The target was a bacterial NAD(P)-binding domain-containing protein.

Target sequence: MKNILFIGASGFVGSAILKEALERGHSVTALIRDPAKLTIRHPNLNAVSGNASSADEITCTAKGMDVVISAYNPGWKNPNIYQEILATYPAIIAGTKRAGVGRLLVVGGAGSLNVTPGRSLIESGQIPASLLPGVKGQAEVYSRLLIPEKKLDWVFFSPSAELFSGKRTGNFRLGKDDLIVDGQGQSRISVQDYAAAMIDEMEHPAHHRERFTAGY

Starting nanobody (VHH), numbered sequentially along the chain: EVQLLESGGGLVQPGGSLRLSCAASGFYLFLKRMSWVRQAPGKGPEWVSGIGGFGSKTYYARSVKGRFTISRDNSKNTLYLQMNSLRAEDTAVYYCARGNYDNKDGSNDNGYDYRGQGTLVTVSS

Co-folded model of the target and the binder:
């Protein structure tokens, strides 16, 4: 059993990871701007009102925790998504370190995964313009904030290109820097299997200061 | 709500050309394998062409290879079928179809989970 500080627990991806962690018997403190938005009830879940962009508030809430998990995303329709991602993740990283928590797992993005050797999904030109600010923001969390970070045992867990609401099957592939594409030319994983893979990594660390990915 | 809206059908003489369009909404086209399927009067559906989700990998039924070209414009969320050297046997209702998710193991059949209303192509003198 681990004591988790969870950031971004009310979103699509975050709620799936939260459910998985609670079902496995972990203790979760969810840092959320409006605790009323968190509809899950569980004896191991404590919702705390706070601002993920405040390193001080993260420090206070992370103290004594075993791990920080972040699924922070300000919303894909937010016109300032790029700026808000890059303003918030420095606070998450700094607050995690100041609290003395050595482990940070980040819900990554698929944009920095290679689609061919040396060419990322972003560089391929396939991503619609409406999604690029968020995709680029998350890619820059990896390249500009996490890669240089040597004092924190971070993981950047890039999903497949599509996360969808499906089933928890337990059957998926793991990879590192290359986009996982199935035999039908699709890159996808259910949010339930992604959540299972995230909590597997938290329970049995196989990656240290690196990116990994999952897909079918 | 997922929608697929085909257009561009019509009457054309043998040897002529048509370009079909399929406007997709409710999902991002670049994430999905897409296909064109046709159904001639009194016959079952026939797979015509497919295109992979992220690559430019394209596939064609033997009956249309060399004459038809599948493509897409992800910025417009639109799938295309360029049909050249049309023959009378190409007369059919043409449907665009989104590749079947089926289950997570990537198992492959010729199924699809959404299909449009179709556009009629008539090749006749």
């Amino acid at each position: 059993m681990k004591n988790i500080l969870f950031i971004g627990a009310s979103g699509f991806v975050g709620s799936a990871i939260l459910k998985e962690a609670l079902e496995r018997g972990h203790s979760v403190t969810a840092l959320i701007r409006d605790p009323a938005k968190l509809t899950i009830r569980h004896p191991n879940l404590n919702a705390v009102s706070g601002n993920a962009s405040s390193a001080d508030e993260i420090t206070c809430t992370a103290k004594g925790m075993d791990v920080v998990i972040s699924a922070y995303n300000p919303g894909w329709k937010n016109p300032n998504i790029y700026q808000e991602i890059l303003a918030t993740y420095p606070a998450i990283i700094a607050g995690t370190k100041r609290a003395g928590v050595g482990r940070l797992l980040v819900v990554g993005g698929a944009g920095s995964l290679n689609v061919t050797p040396g060419r990322s999904l972003i560089e391929s030109g396939q991503i619609p313009a409406s999604l690029l600010p968020g995709v680029k923001g998350q890619a820059e969390v990896y390249s500009r904030l996490l890669i240089p970070e040597k004092k924190l045992d971070w993981v950047f867990f890039s999903p497949s290109a599509e996360l969808f609401s499906g089933k928890r099957t337990g059957n998926f592939r793991l990879g590192k820097d290359d986009l996982i594409v199935d035999g039908q030319g699709q890159s996808r994983i259910s949010v339930q299997d992604y959540a299972a893979a995230m909590i597997d990594e938290m329970e049995h660390p196989a990656h240290h200061r690196e990116r990994f990915t999952a897909g079918y | 709500e997922v929608q697929l809206l085909e257009s561009g059908g019509g009457l054309v003489q043998p040897g002529g050309s048509l370009r079909l369009s399929c406007a997709a909404s409710g999902f991002y086209l670049f994430l999905k394998r897409m296909s064109w399927v046709r159904q001639a009067p009194g016959k079952g559906p026939e797979w015509v062409s497919g295109i992979g989700g992220f690559g430019s990998k394209t596939y064609y039924a033997r009956s249309v290879k060399g004459r038809f070209t599948i493509s897409r414009d992800n910025s417009k969320n639109t799938l295309y079928l360029q049909m050249n050297s049309l023959r009378a046997e190409d007369t059919a209702v043409y449907y665009c179809a989104r590749g079947n998710y089926d289950n997570k193991d990537g198992s492959n059949d010729n199924g699809y989970d959404y299909r449009g209303q179709g556009t009629l192509v008539t090749v006749s003198s």

All structures were computer models, and the effects on binding were predicted from them rather than measured.

The first trial, G53A in CDR2, was predicted to improve binding. Glycine had formed a backbone-to-backbone hydrogen bond with target G185, whereas alanine rested against target Q186. Framework residue N74 also gained a hydrogen bond to the backbone of target Q126. The methyl group probably added useful packing while demanding little room. This variant became the reference, the best design so far and the base for further substitutions.

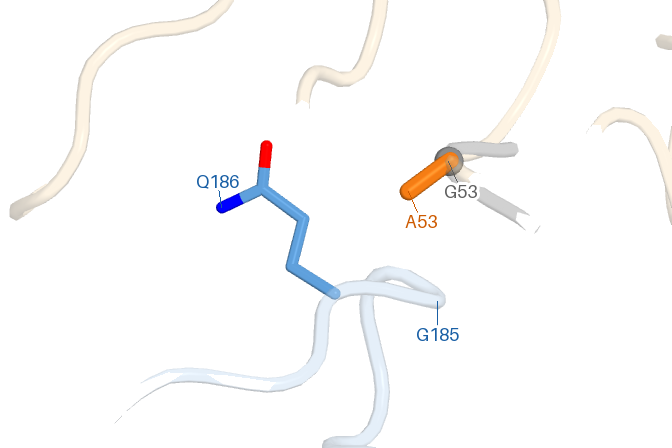
G53A beside target G185 and Q186, with the old side chain in gray, the new one in orange and target residues in blue. In every panel, a dashed line is a polar contact in that particular model; the text goes by what most predictions agree on, which may be fewer bonds.

With Y28F+K104F, the modelled interface deteriorated, and the pair was dropped. In CDR1, F28 lay against target L131 just as tyrosine had. In CDR3, K104 had only grazed target Q184, and phenylalanine found no stable partner. Leaving a hydrophobic ring unpaired may have been costly, but these small contact changes did not reveal which substitution was responsible.

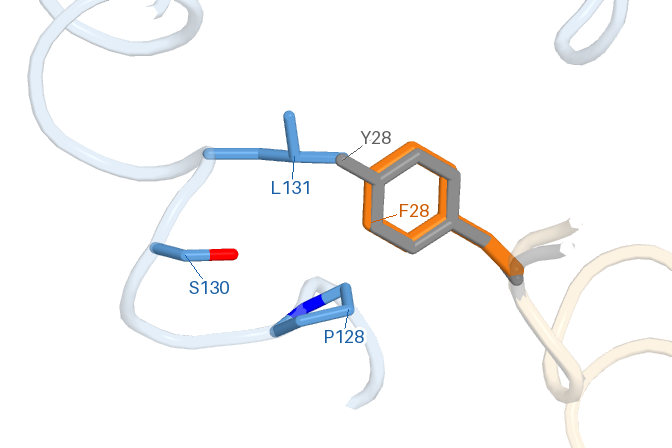
Y28F with target P128, S130 and L131.

F54I, in CDR2, was predicted to boost binding. Phenylalanine had contacted target L121, A161, L179 and S187. Isoleucine kept both leucines, exchanged the others for V115 and G185, and formed a backbone-to-backbone hydrogen bond with G185. The backbones of binder A53 and G55 gained bonds to target Q184 and Q126, respectively, although binder R33 and N74 each lost one. A compact, branched side chain seemingly suited this hydrophobic patch while letting CDR2 settle against the target loop. F54I joined the reference.

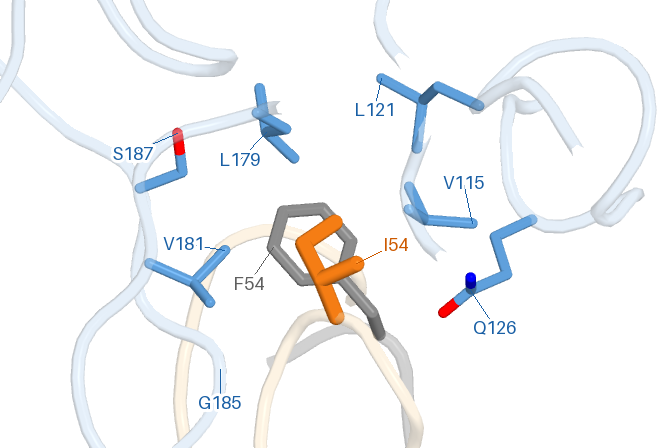
F54I among target V115, L121, L179, G185 and S187.

The predicted effect of Y101V in CDR3 was negative. Valine still touched target R188, as tyrosine had, but binder A53 lost its backbone bond to target Q184, and both A53 and I54 stopped packing against target G185. A short, branched residue may have met the arginine only at the expense of the fit of CDR2. Tyrosine was retained.

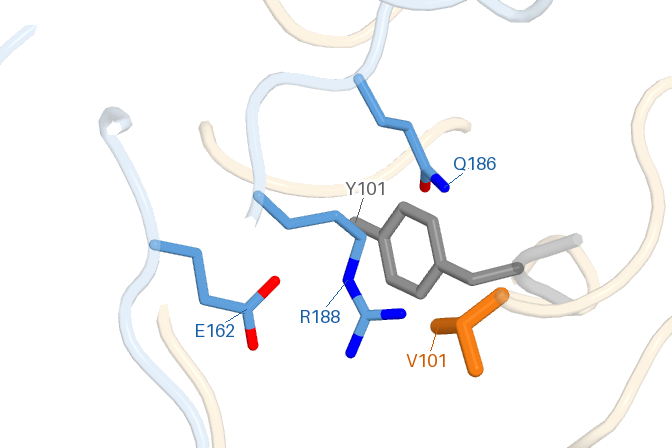
Y101V near target E162, Q186 and R188.

Next came R33V+G106I, and the modelled interface improved. In CDR1, arginine had lain against target Q184 and Q186, while valine kept only Q186. Binder position 106 brushed target Q184 both before and after, and nearby K104 gained a backbone hydrogen bond to that glutamine. Removing a long, charged side chain may have helped CDR3 approach, though neither substitution was tested alone. Both were carried forward.

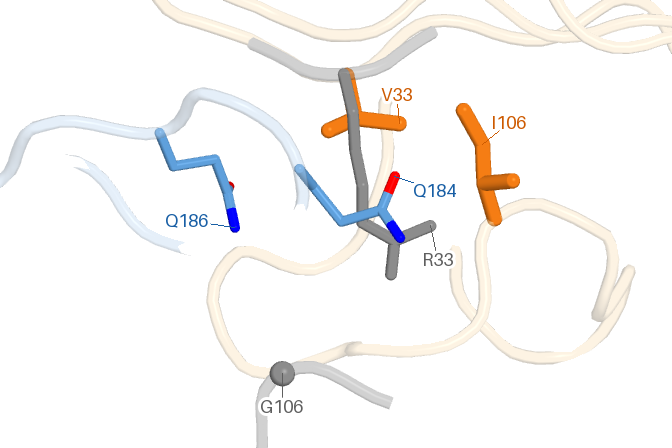
R33V+G106I with target Q184 and Q186.

A53H+Y101Q was predicted to impair binding severely. Histidine reached target S187, and its backbone bonded to G185 in place of Q184. Binder Q101 stayed against target R188, added F164, and moved its backbone bond from Q186 to R188. Despite these new contacts, the nanobody shifted, and its I54 came away from target L121 and L179. The histidine ring plausibly pushed CDR2 off the hydrophobic patch, although this trial could not separate the two substitutions. The reference stood.

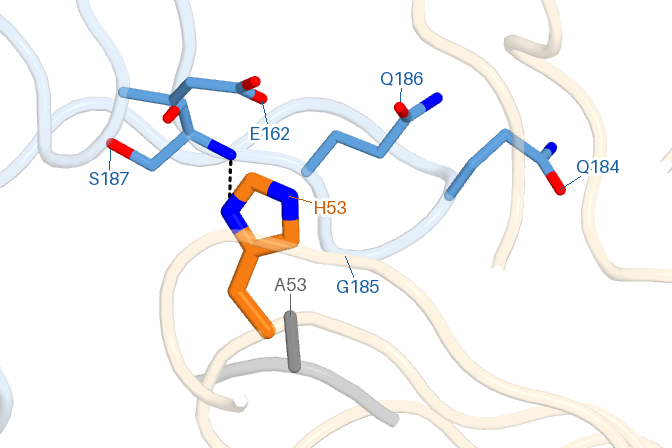
A53H alongside target Q184, G185, Q186 and S187.

The trial of I54L+K104S had a negative predicted effect. Leucine kept target L121 and touched V115 and Q126, but gave up isoleucine's contacts with L179 and G185, including the backbone bond. Neighbouring binder A53 also lost its packing. At binder position 104, serine lacked lysine's salt bridge to target D182 and its backbone bond to Q184. Either the altered branching or the missing charge could have accounted for the decline, and neither substitution was kept.

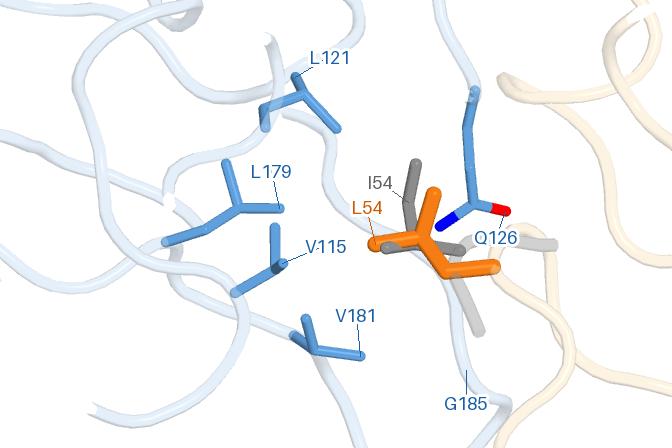
I54L among target V115, L121, Q126, L179 and G185.

Y101Q+N103E left predicted binding essentially unchanged. Like tyrosine, glutamine packed against target R188 and made a backbone hydrogen bond to Q186, and it added a hydrogen bond to R188. Binder position 103 remained at the fringe of target Q184. A long polar side chain thus appeared able to stand in for the ring, which pointed to histidine as the likelier problem in A53H+Y101Q. The reference was not replaced.

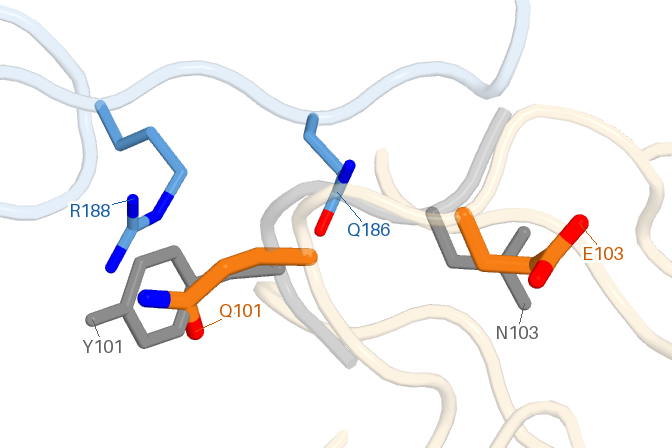
Y101Q+N103E with target Q186 and R188.

With I54P, the modelled interface deteriorated sharply. Proline still touched target L121 and L179 and added A161, but lost both the packing and the backbone bond with G185. Binder A53 switched its backbone bond from target Q184 to G185 and lost its packing. Proline has no amide hydrogen and restricts the backbone, so hydrophobic contact was apparently insufficient without suitable loop geometry. Isoleucine stayed.

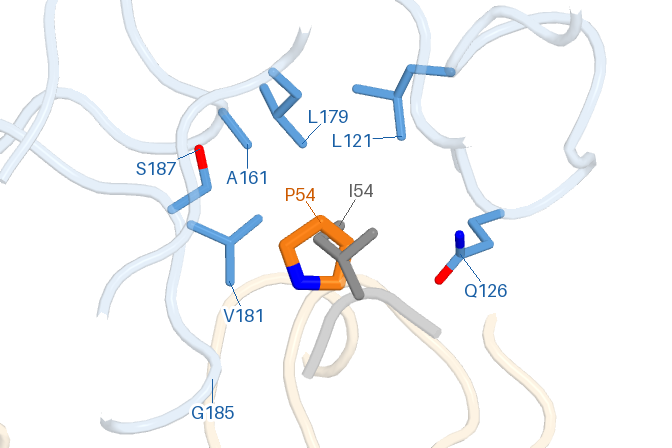
I54P among target L121, A161, L179 and G185.

I54S was predicted to diminish binding greatly. Serine made only glancing contact with target Q126, abandoning L121, L179 and G185, and binder A53 lost its hold on target Q184, G185 and Q186. A regained hydrogen bond from binder N74 to target Q126 did not compensate. The small polar side chain presumably could not cover the leucines or anchor the loop, and it was discarded.

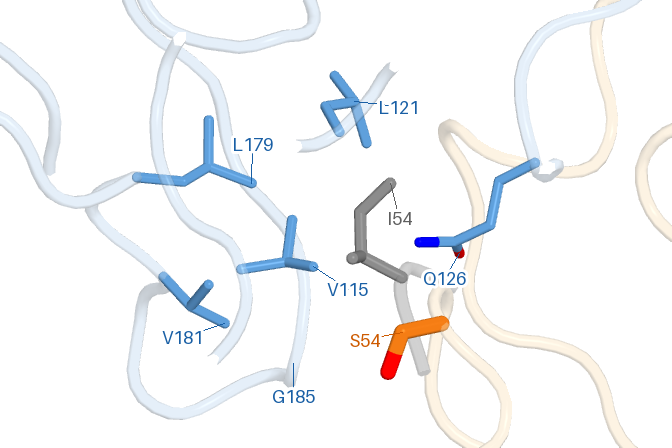
I54S with target L121, Q126, L179 and G185.

For S56G+D109V, the predicted effect was positive. The substituted residues' own contacts did not explain it: position 56 skimmed target Q126 in both designs, and position 109 had no consistent partner in either. Elsewhere, binder V33 gained packing against target Q184, and binder N103 gained a backbone hydrogen bond to it. Added flexibility in CDR2 or the loss of a charge in CDR3 may have acted indirectly. The pair entered the reference.

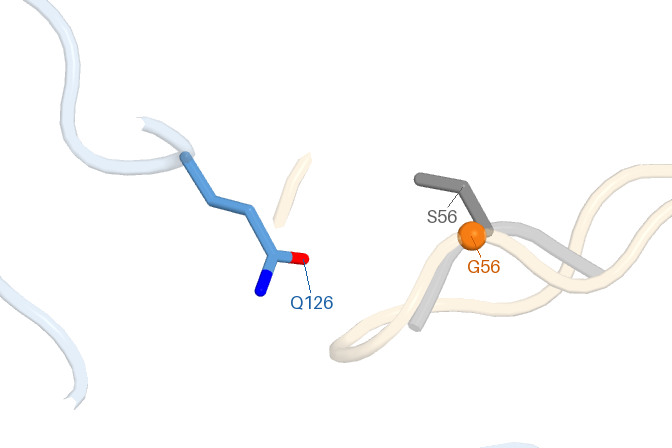
S56G beside target Q126.

G55H+N100Q was predicted to impair binding. Glycine's backbone hydrogen bond to target Q126 disappeared, and histidine offered only faint contact with target V115 and V181. Framework S75 also lost its bond to the backbone of target A129, while binder position 100 remained marginal to target Q186. Glycine may have allowed a turn that histidine disfavored, though a contribution from N100Q could not be excluded. Both were set aside.

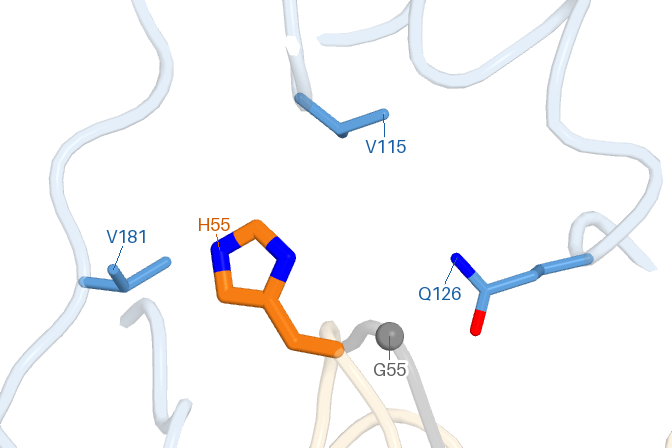
G55H near target V115, Q126 and V181.

The modelled interface deteriorated greatly with A53Y+I106T. Tyrosine kept alanine's contacts with target G185 and Q186 and added S187, but lost the backbone bond to Q184. Binder V33 separated from target Q184 and Q186, and binder I54 from target L179. T106 lost the light touch that isoleucine had made on target Q184. As with histidine, bulk at position 53 seemed to win local contacts by displacing its neighbours. The reference was kept.

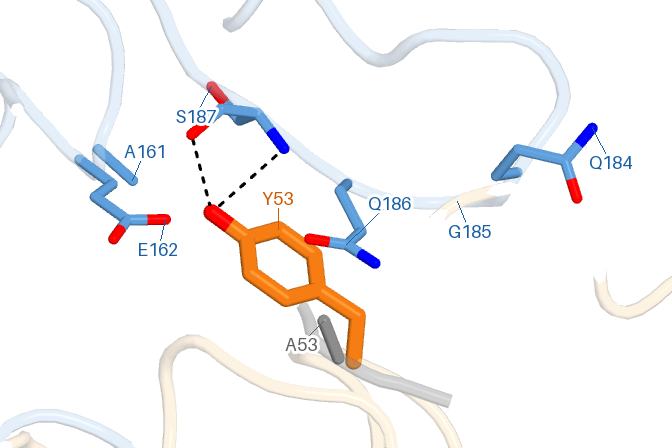
A53Y alongside target Q184, G185, Q186 and S187.

V33L+A53H had a strongly negative predicted effect. Leucine retained valine's contact with target Q186 but not Q184. Histidine hydrogen-bonded to the backbone of target G185 and Q186, in place of alanine's bond to Q184. Binder I54 lost its packing against target G185, and binder Y101 and N103 lost their backbone bonds to the same loop. Crowding was again a plausible cause, this time from either enlarged side chain, and neither was adopted.

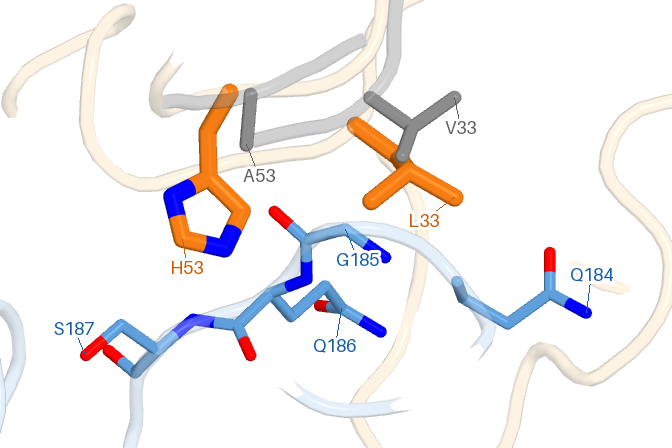
V33L+A53H with target Q184, G185, Q186 and S187.

The best design overall was R33V+G53A+F54I+S56G+G106I+D109V. It was predicted to bind far better than the starting nanobody, and its interface was modelled with confidence.

Final sequence: EVQLLESGGGLVQPGGSLRLSCAASGFYLFLKVMSWVRQAPGKGPEWVSGIGAIGGKTYYARSVKGRFTISRDNSKNTLYLQMNSLRAEDTAVYYCARGNYDNKDISNVNGYDYRGQGTLVTVSS

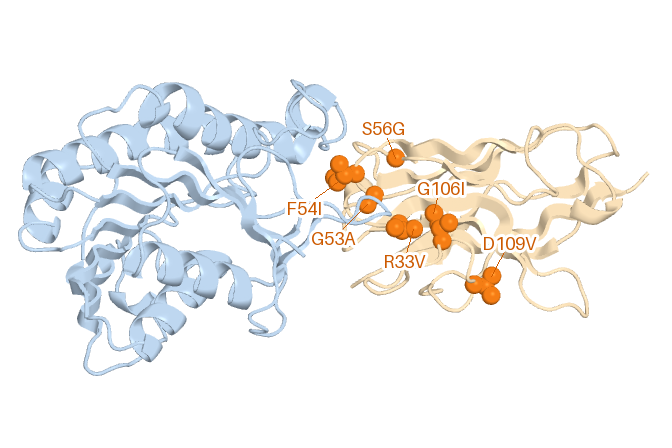
The whole final complex, with the target in pale blue, the binder in pale orange and side chains that differ from the start as orange spheres.

Taken together, the predictions favored a binder that covered target L121 and L179 while laying its backbone along target Q184, G185 and Q186. CDR2 carried this arrangement, with a small alanine at 53, a branched, hydrophobic isoleucine at 54, and a glycine at 55 that bonded to target Q126. In CDR3, the backbone bonds of Y101, N103 and K104 held the same Q184–Q186 loop, and tyrosine or glutamine at 101 suited target R188. In CDR1, the favored design had a compact valine at 33 against target Q184 and Q186, Y28 against target L131, and a salt bridge from K32 to target E162, though none of these was tested in isolation.

The predictions disfavored serine or proline at binder position 54 most clearly, along with phenylalanine there and valine at 101. Every variant with a large ring at 53 fared far worse, although each carried a second substitution. Paired trials also cautioned, less firmly, against leucine at 54 and against replacing G55 or K104. Extra contacts brought no predicted benefit when they pulled position 54 off the target's leucines or loosened the fit along its loop.